A loop leucine, cupped between two helices of the starting binder, was the most distinctive residue of the site on the PspA-associated protein PspAA from Aciditerrimonas ferrireducens. All structures and changes in binding described here were computed, and none was measured.

The target sequence, possibly a single domain of the protein, was: MIVRILGEGPYEVPDEEDRALGELDGQLEAAIEAGDQTRLDEVLGALLERVRAQGRALPADDLRPSDLVLPHEGSTVAELRALLAEGATPSGLATEP

The starting design, an 83-residue minibinder with four helices, was: SMKELKEKLKEFTEELLEVLQKRQSPLHAKLYIVPIFEQLKEDAEAVREFAEELAEKAEDPDIKEIMKIIYAMAIVVEEMEAQ

This is the structural model for those sequences.
Amino acid sequence: MIVRILGEGPYEVPDEEDRALGELDGQLEAAIEAGDQTRLDEVLGALLERVRAQGRALPADDLRPSDLVLPHEGSTVAELRALLAEGATPSGLATEP
Amino acid sequence: SMKELKEKLKEFTEELLEVLQKRQSPLHAKLYIVPIFEQLKEDAEAVREFAEELAEKAEDPDIKEIMKIIYAMAIVVEEMEAQ
Repeated sequence: MIVRILGEGPYEVPDEEDRALGELDGQLEAAIEAGDQTRLDEVLGALLERVRAQGRALPADDLRPSDLVLPHEGSTVAELRALLAEGATPSGLATEP
Repeated sequence: SMKELKEKLKEFTEELLEVLQKRQSPLHAKLYIVPIFEQLKEDAEAVREFAEELAEKAEDPDIKEIMKIIYAMAIVVEEMEAQ
């Protein structure tokens, strides 16, 4: 399974981790929906620690699709909700000032 | 024109997001778009070459579809850079 960490890169994680990562990912999405920053911090920390510990780092330019893409450490509920609310194109690529 | 190229890029990005959401949640699809645009900004030619190769060689039709869209996006970005 390929898991990406924004600002860090892709990891190849053993398939045996699929259930544990899926459960933590469900908790991550629930924390965002609930607006619970403390819970988001806890769950994201657990996800990142597990991916780094169990995974093997891949080159940053390996753009193969993955089932899990994780925000970087310190991401906020507000940032993630804003990302979900904005259009398809990330802010800034259209060369706006 | 730059306006037309920006519209094409937006349309391909919307298509990419729709295809990604067939297999993953809106959160993960949007998070995947971020490194794609980062790599397009850094080296659109490299992204085009990667996407072309994987679109040809991948066996999974979903991966082929995703890579064809990214290839098209890279072509647009290269044209924008040539302006």

Binder helix 2 formed most of the modelled interface, running from target Asp25 and Glu29 past Leu6 and Val69 to that leucine, Leu63. Each variant carried one or more replacements in the binder and was compared with the parent sequence, meaning the best design up to that point.

T13I, in helix 1, was strongly disfavored by the calculation. Binder Thr13 had rested against target Ala88, and with isoleucine no reliable binding arrangement emerged. That small original contact did not explain so large an effect.

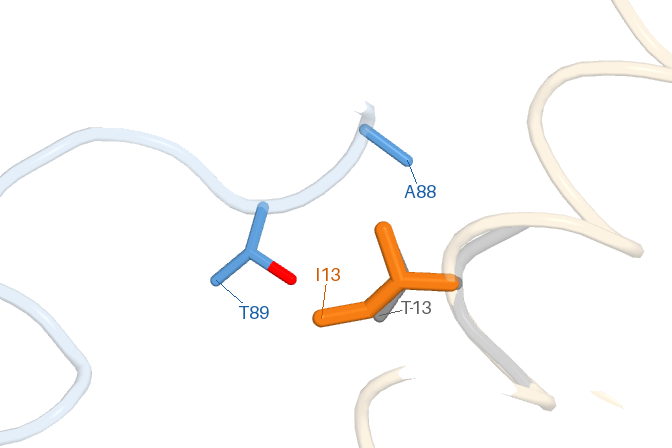
T13I laid onto the parent pose near target Ala88 and Thr89, with the old side chain gray, the new one orange and target residues blue. The close-ups each come from a single predicted structure, whose polar contacts are dashed; the discussion ignores those that don't recur across predictions.

The calculation disfavored Y32L, in helix 2. The tyrosine had packed against target Arg4 and Pro65 and hydrogen-bonded to the Leu63 backbone. Leucine, which has no hydroxyl, met target Val69 instead. Elsewhere, binder His28 gained a hydrogen bond to target Glu29, while binder Ile36 lost target Leu63.

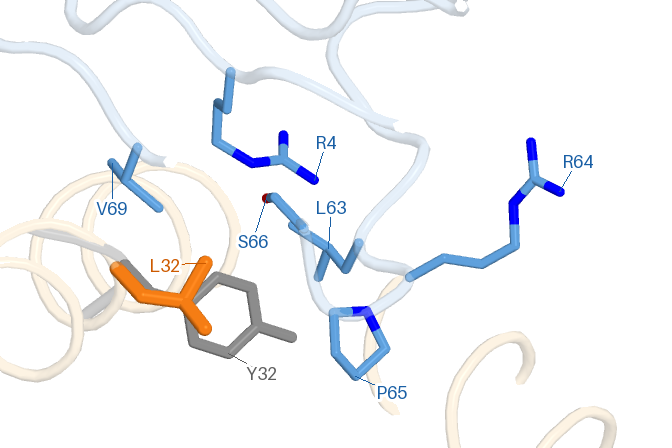
Y32L with target Arg4, Leu63, Pro65 and Val69.

L31V, also in helix 2, was heavily disfavored. Binder Leu31 had occupied a hydrophobic patch formed by target Leu6, Val69 and Leu83, and the variant could not be placed with confidence. Valine, a carbon shorter, probably could not reach across this patch.

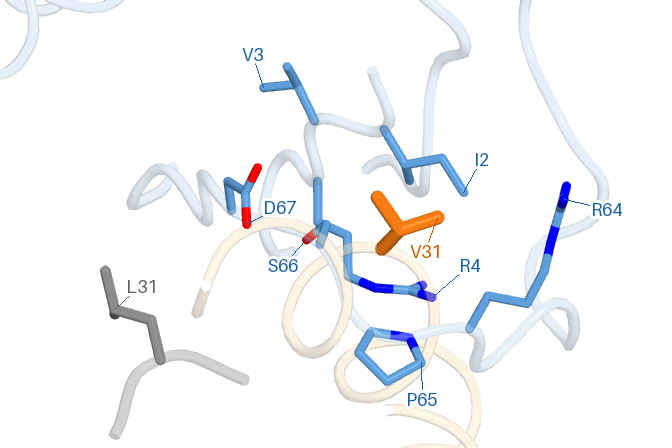
L31V laid onto the parent pose, with target Ile2 to Arg4 and Arg64 to Asp67.

At the same position, L31I was strongly disfavored. The complex again became uncertain, although isoleucine matches leucine in size and hydrophobicity. This suggested that shape mattered, and that branching next to the backbone suited either the patch or the binder helix poorly.

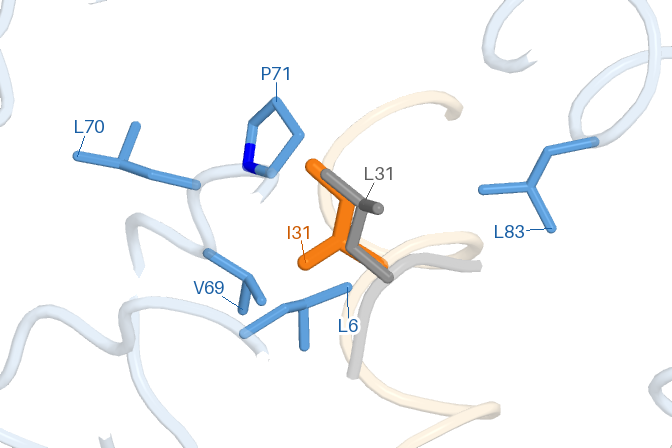
L31I laid onto the parent pose among target Leu6, Val69, Leu70, Pro71 and Leu83.

Further along helix 2, F37L was disfavored by a wide margin. The phenylalanine had lain against target Pro90 and Leu93, whereas the leucine variant had no dependable pose. Aromatic faces stack well on proline rings, an interaction that leucine may have been unable to replace.

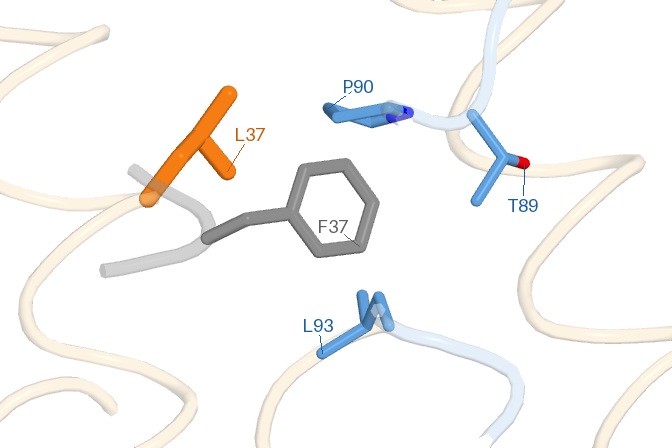
F37L laid onto the parent pose beside target Thr89, Pro90 and Leu93.

Q24M, in the loop after helix 1, was combined with F37Y, and the calculation favored the pair. Binder Tyr37 kept the ring contacts with target Pro90 and Leu93 and added Thr89. Binder Met24 gave up the glutamine's hydrogen bond to the target Ser66 backbone and only grazed Ser66 and Asp67, while binder Glu14 lost target Ala88. The broader ring packing was a plausible contributor, but neither replacement was tested alone. Both entered the parent sequence.

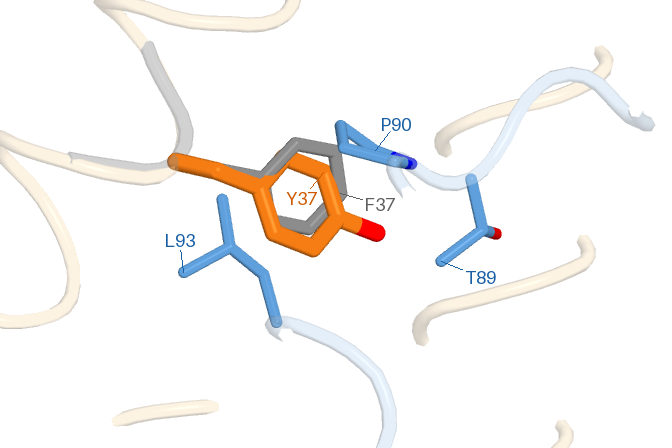
F37Y with target Thr89, Pro90 and Leu93.

A variant pairing the loop replacement S25G with Y37L was disfavored. Glycine removed the hydrogen bond from binder Ser25 to target Glu29, and leucine merely brushed target Pro90 where tyrosine had covered Thr89, Pro90 and Leu93. Binder Ile33 also lost target Pro90. Either replacement could have been responsible.

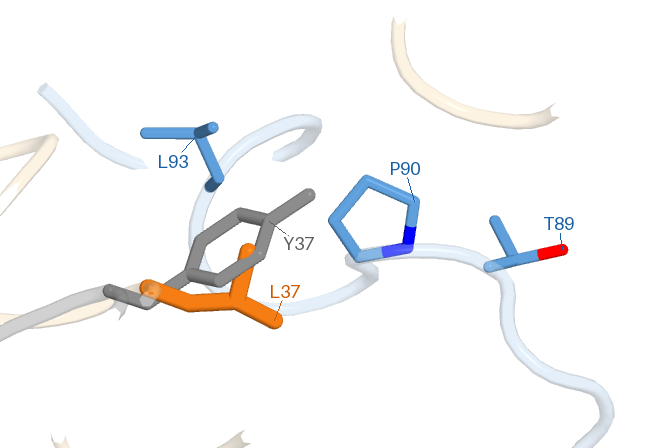
Y37L with target Thr89, Pro90 and Leu93.

Y32L, repeated in the updated parent sequence, was neither favored nor disfavored. Leucine again exchanged the target Leu63 hydrogen bond and Pro65 packing for Val69. Among other shifts, binder Lys41 reached target Pro97 and binder Phe50 reached target Arg64, which may have offset the losses. The cost of removing this tyrosine thus appeared to depend on context, and the tyrosine was retained.

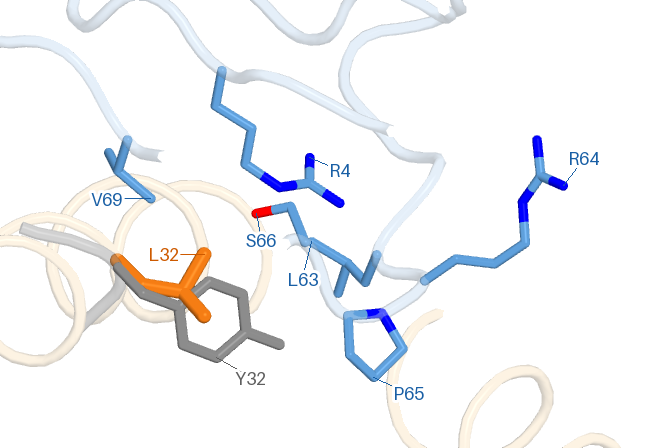
Y32L with target Arg4, Leu63 to Ser66 and Val69.

The calculation disfavored L31F. The ring kept the leucine's contacts with target Leu6, Val69, Pro71 and Leu83 and traded Leu70 for Leu80, but nearby binder Leu27 came away from target Glu29. The patch seemed able to admit a larger side chain only at some cost to the surrounding fit.

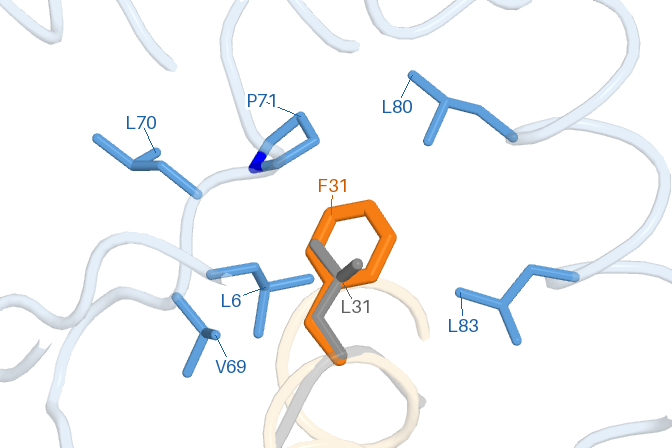
L31F among target Leu6, Val69, Leu70, Pro71, Leu80 and Leu83.

M24E, in the loop, was strongly disfavored. Methionine had made only glancing contact with target Ser66 and Asp67, yet glutamate left the binder without a credible placement. Repulsion from target Asp67 was a likely reason, since charge can act even where there is little packing.

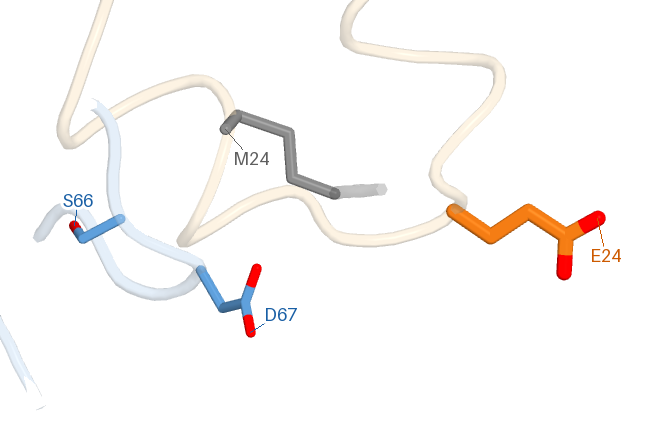
M24E laid onto the parent pose near target Ser66 and Asp67.

Y32V together with L54I, in helix 3, was also heavily disfavored. Binder Tyr32 had engaged target Leu63 and Pro65, and binder Leu54 had lightly touched target Arg64; the variant's pose was uncertain. Both new residues branch at the beta carbon, which tends to destabilize helices, but their effects could not be separated.

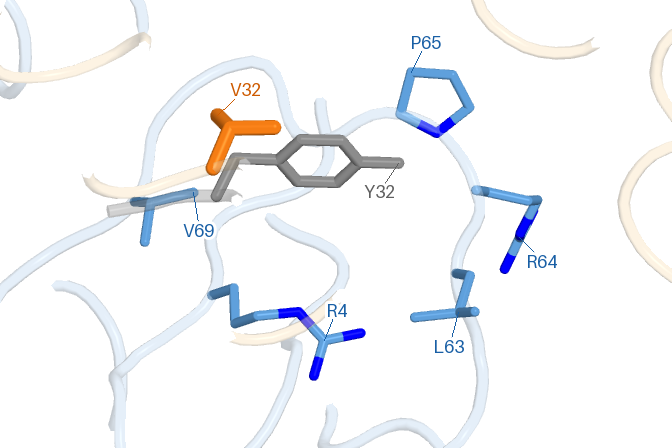
Y32V with target Arg4, Leu63, Arg64, Pro65 and Val69.

The calculation was essentially indifferent to T13L, which was not carried forward. Leucine kept target Ala88 and added Thr89, while binder Tyr37 lost that same threonine, so one contact may simply have displaced another. Set beside T13I, this argued against bulk alone as the difficulty at position 13.

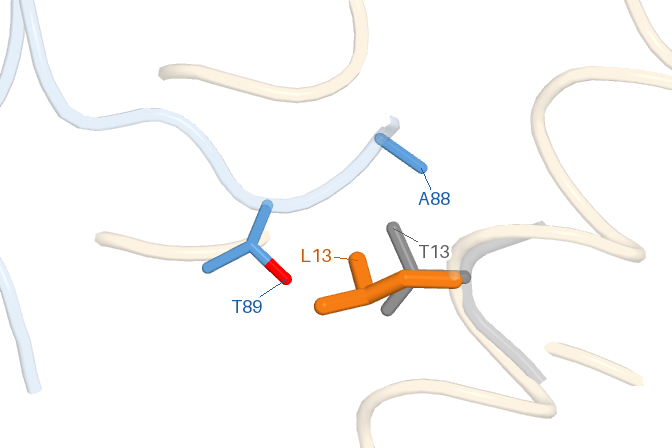
T13L with target Ala88 and Thr89.

Y37G was disfavored. Packing against target Thr89, Pro90 and Leu93 dwindled to a marginal contact with Leu93. As a single replacement, it supported a role for the ring, although glycine may also have loosened helix 2.

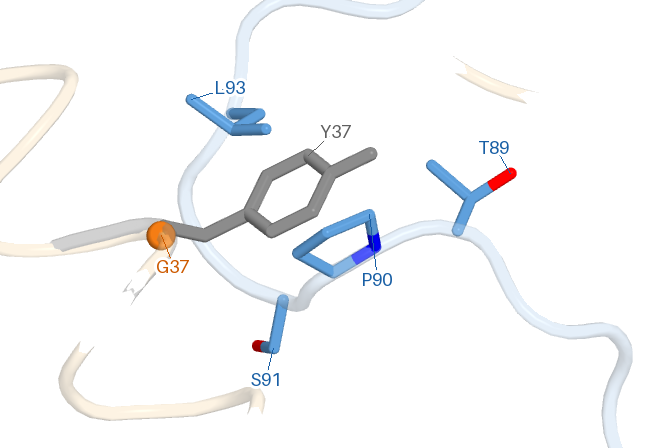
Y37G with target Thr89, Pro90, Ser91 and Leu93.

L9F, in helix 1, was favored by the calculation and joined the parent sequence. Leucine had made no lasting target contact, whereas phenylalanine reached Pro97 at the end of the target chain. Binder Val34 and Tyr37 gained target Ala94, and the tyrosine now lay along target Ala94 to Pro97, although binder Leu31 lost target Pro71 and Leu70. The new pairing of ring and proline may have helped seat the target's tail against the binder.

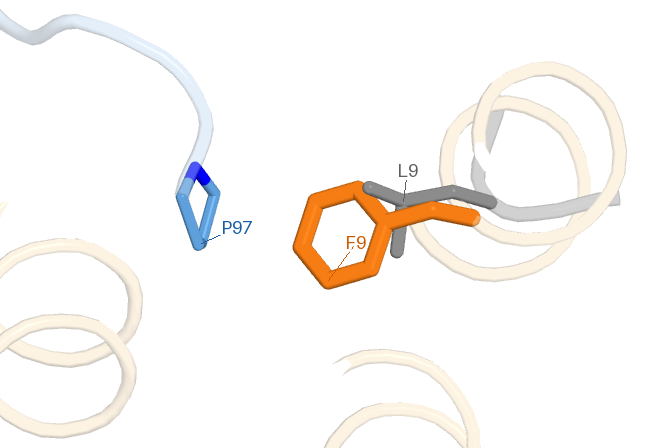
L9F with target Pro97.

Near the start of helix 2, H28F was strongly disfavored. The histidine had hydrogen-bonded to target Asp25 and the Val69 backbone while resting on Leu68. With phenylalanine, no trustworthy pose was found, presumably because a ring without nitrogens could satisfy neither polar partner.

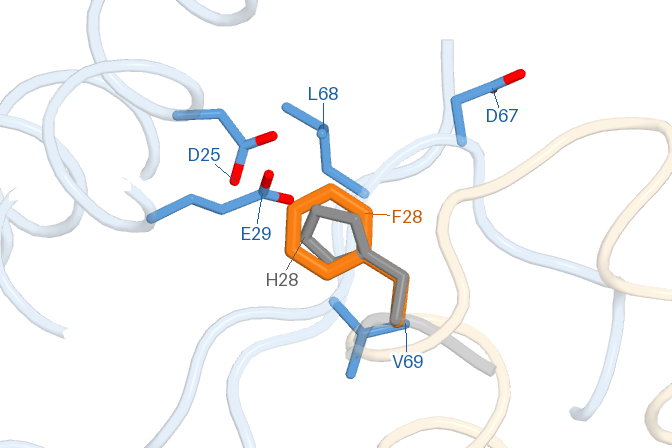
H28F with target Asp25, Glu29, Asp67, Leu68 and Val69.

The calculation sharply disfavored Y37L combined with K41G, both in helix 2. Binder Leu37 only skimmed target Pro90, in place of the tyrosine's packing along Ala94 to Pro97. Glycine removed the lysine's hydrogen bonds to target Thr95 and its contact with Pro97, and binder Val34 and Leu40 also lost their hold on the tail. This broad release probably accounted for the result, though the share of each replacement was unknown.

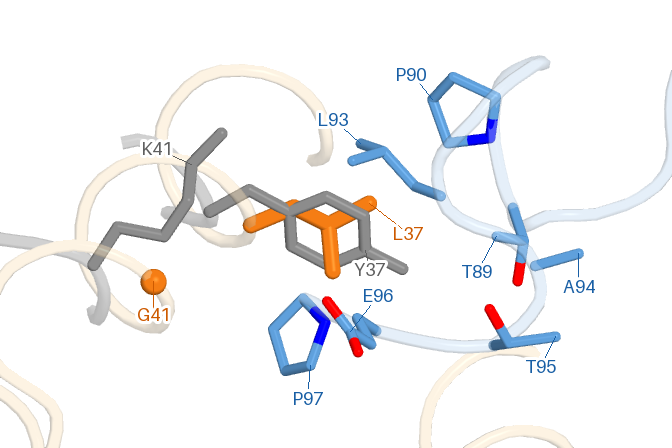
Y37L and K41G with target Thr89, Pro90 and Leu93 to Pro97.

V34G, in the middle of helix 2, left the prediction about unchanged and was not adopted. Valine had packed against target Leu6, Leu93 and Ala94, while glycine scarcely reached Ala94. The contacts did not explain this tolerance, a reminder that a side chain can sit in an interface and add little to predicted binding.

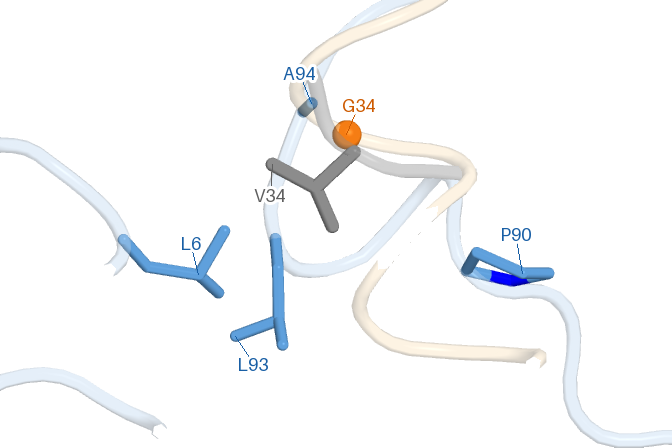
V34G with target Leu6, Pro90, Leu93 and Ala94.

T13D with Q39N, the latter in helix 2, was strongly disfavored. Glutamine had lain against target Asp61 and Leu63, but the shorter asparagine hardly reached Leu63. Aspartate exchanged the threonine's faint contact with target Ala88 for an equally faint one with Thr89. The binder also shifted, separating its Phe9 from target Pro97 and its Tyr32 from target Arg4, and breaking its Lys30 hydrogen bond to the target Leu83 backbone. The movement could not be assigned to either replacement.

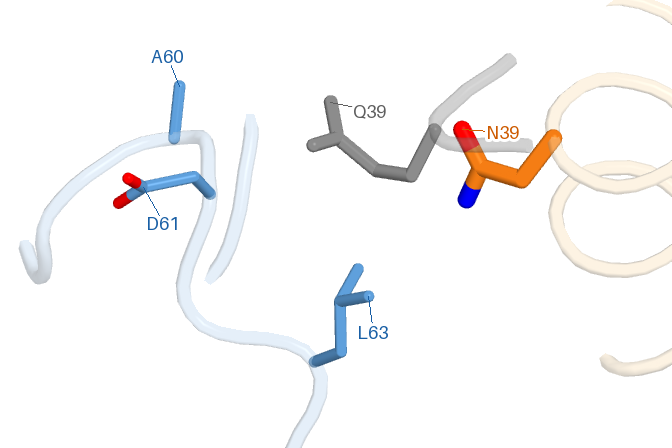
Q39N with target Ala60, Asp61 and Leu63.

The calculation favored P35F, within helix 2, and the replacement was kept. Proline had only grazed target Arg4, Leu6 and Leu63, whereas phenylalanine packed against them all. Binder Leu27, Leu31 and Tyr32 gained target Ile32, Pro71 and Arg64, respectively, while some other contacts lapsed, including that of binder Ile36 with target Leu63. The ring probably filled an underused space, and removing a proline may also have steadied the helix.

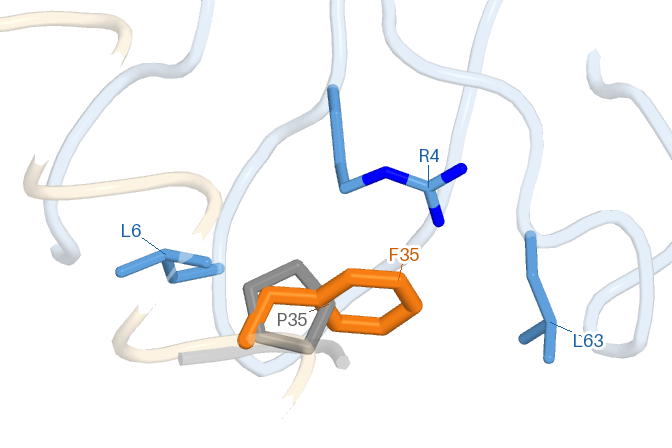
P35F with target Arg4, Leu6 and Leu63.

The best design overall carried L9F, Q24M, P35F and F37Y. It was strongly favored over the starting design by the calculation, and its interface was predicted with confidence.

Its sequence was: SMKELKEKFKEFTEELLEVLQKRMSPLHAKLYIVFIYEQLKEDAEAVREFAEELAEKAEDPDIKEIMKIIYAMAIVVEEMEAQ

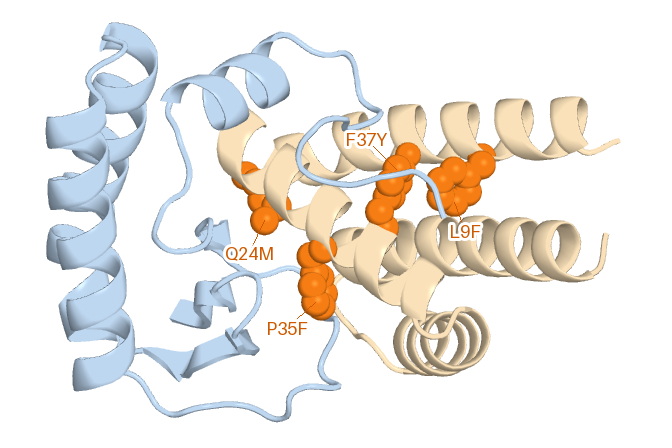
The whole final complex, with the target pale blue, the binder pale orange and side chains that differ from the start shown as orange spheres.

Taken together, the predictions favored a binder whose second helix combined a polar anchor with closely fitted hydrophobic side chains. Binder His28 supplied hydrogen bonds to target Asp25 and the Val69 backbone that phenylalanine could not. At binder position 31, leucine was preferred to valine, isoleucine and phenylalanine for the patch of target Leu6, Val69 and Leu83. Aromatic rings were favored at binder position 35, against target Arg4, Leu6 and Leu63, and at positions 9 and 37, along the target tail containing Pro90 and Pro97.

Binder Ser25, Gln39 and Lys41 were replaced only in disfavored pairs, so the case for keeping each was less direct, and the backbone hydrogen bonds made by binder Lys30 were never tested by replacing it. Tyrosine was the safer choice at binder position 32, although leucine matched it in one background, while position 34 tolerated glycine and position 13 tolerated leucine. The predictions argued against isoleucine at binder position 13, glutamate at position 24 beside target Asp67, and loss of the ring at position 37.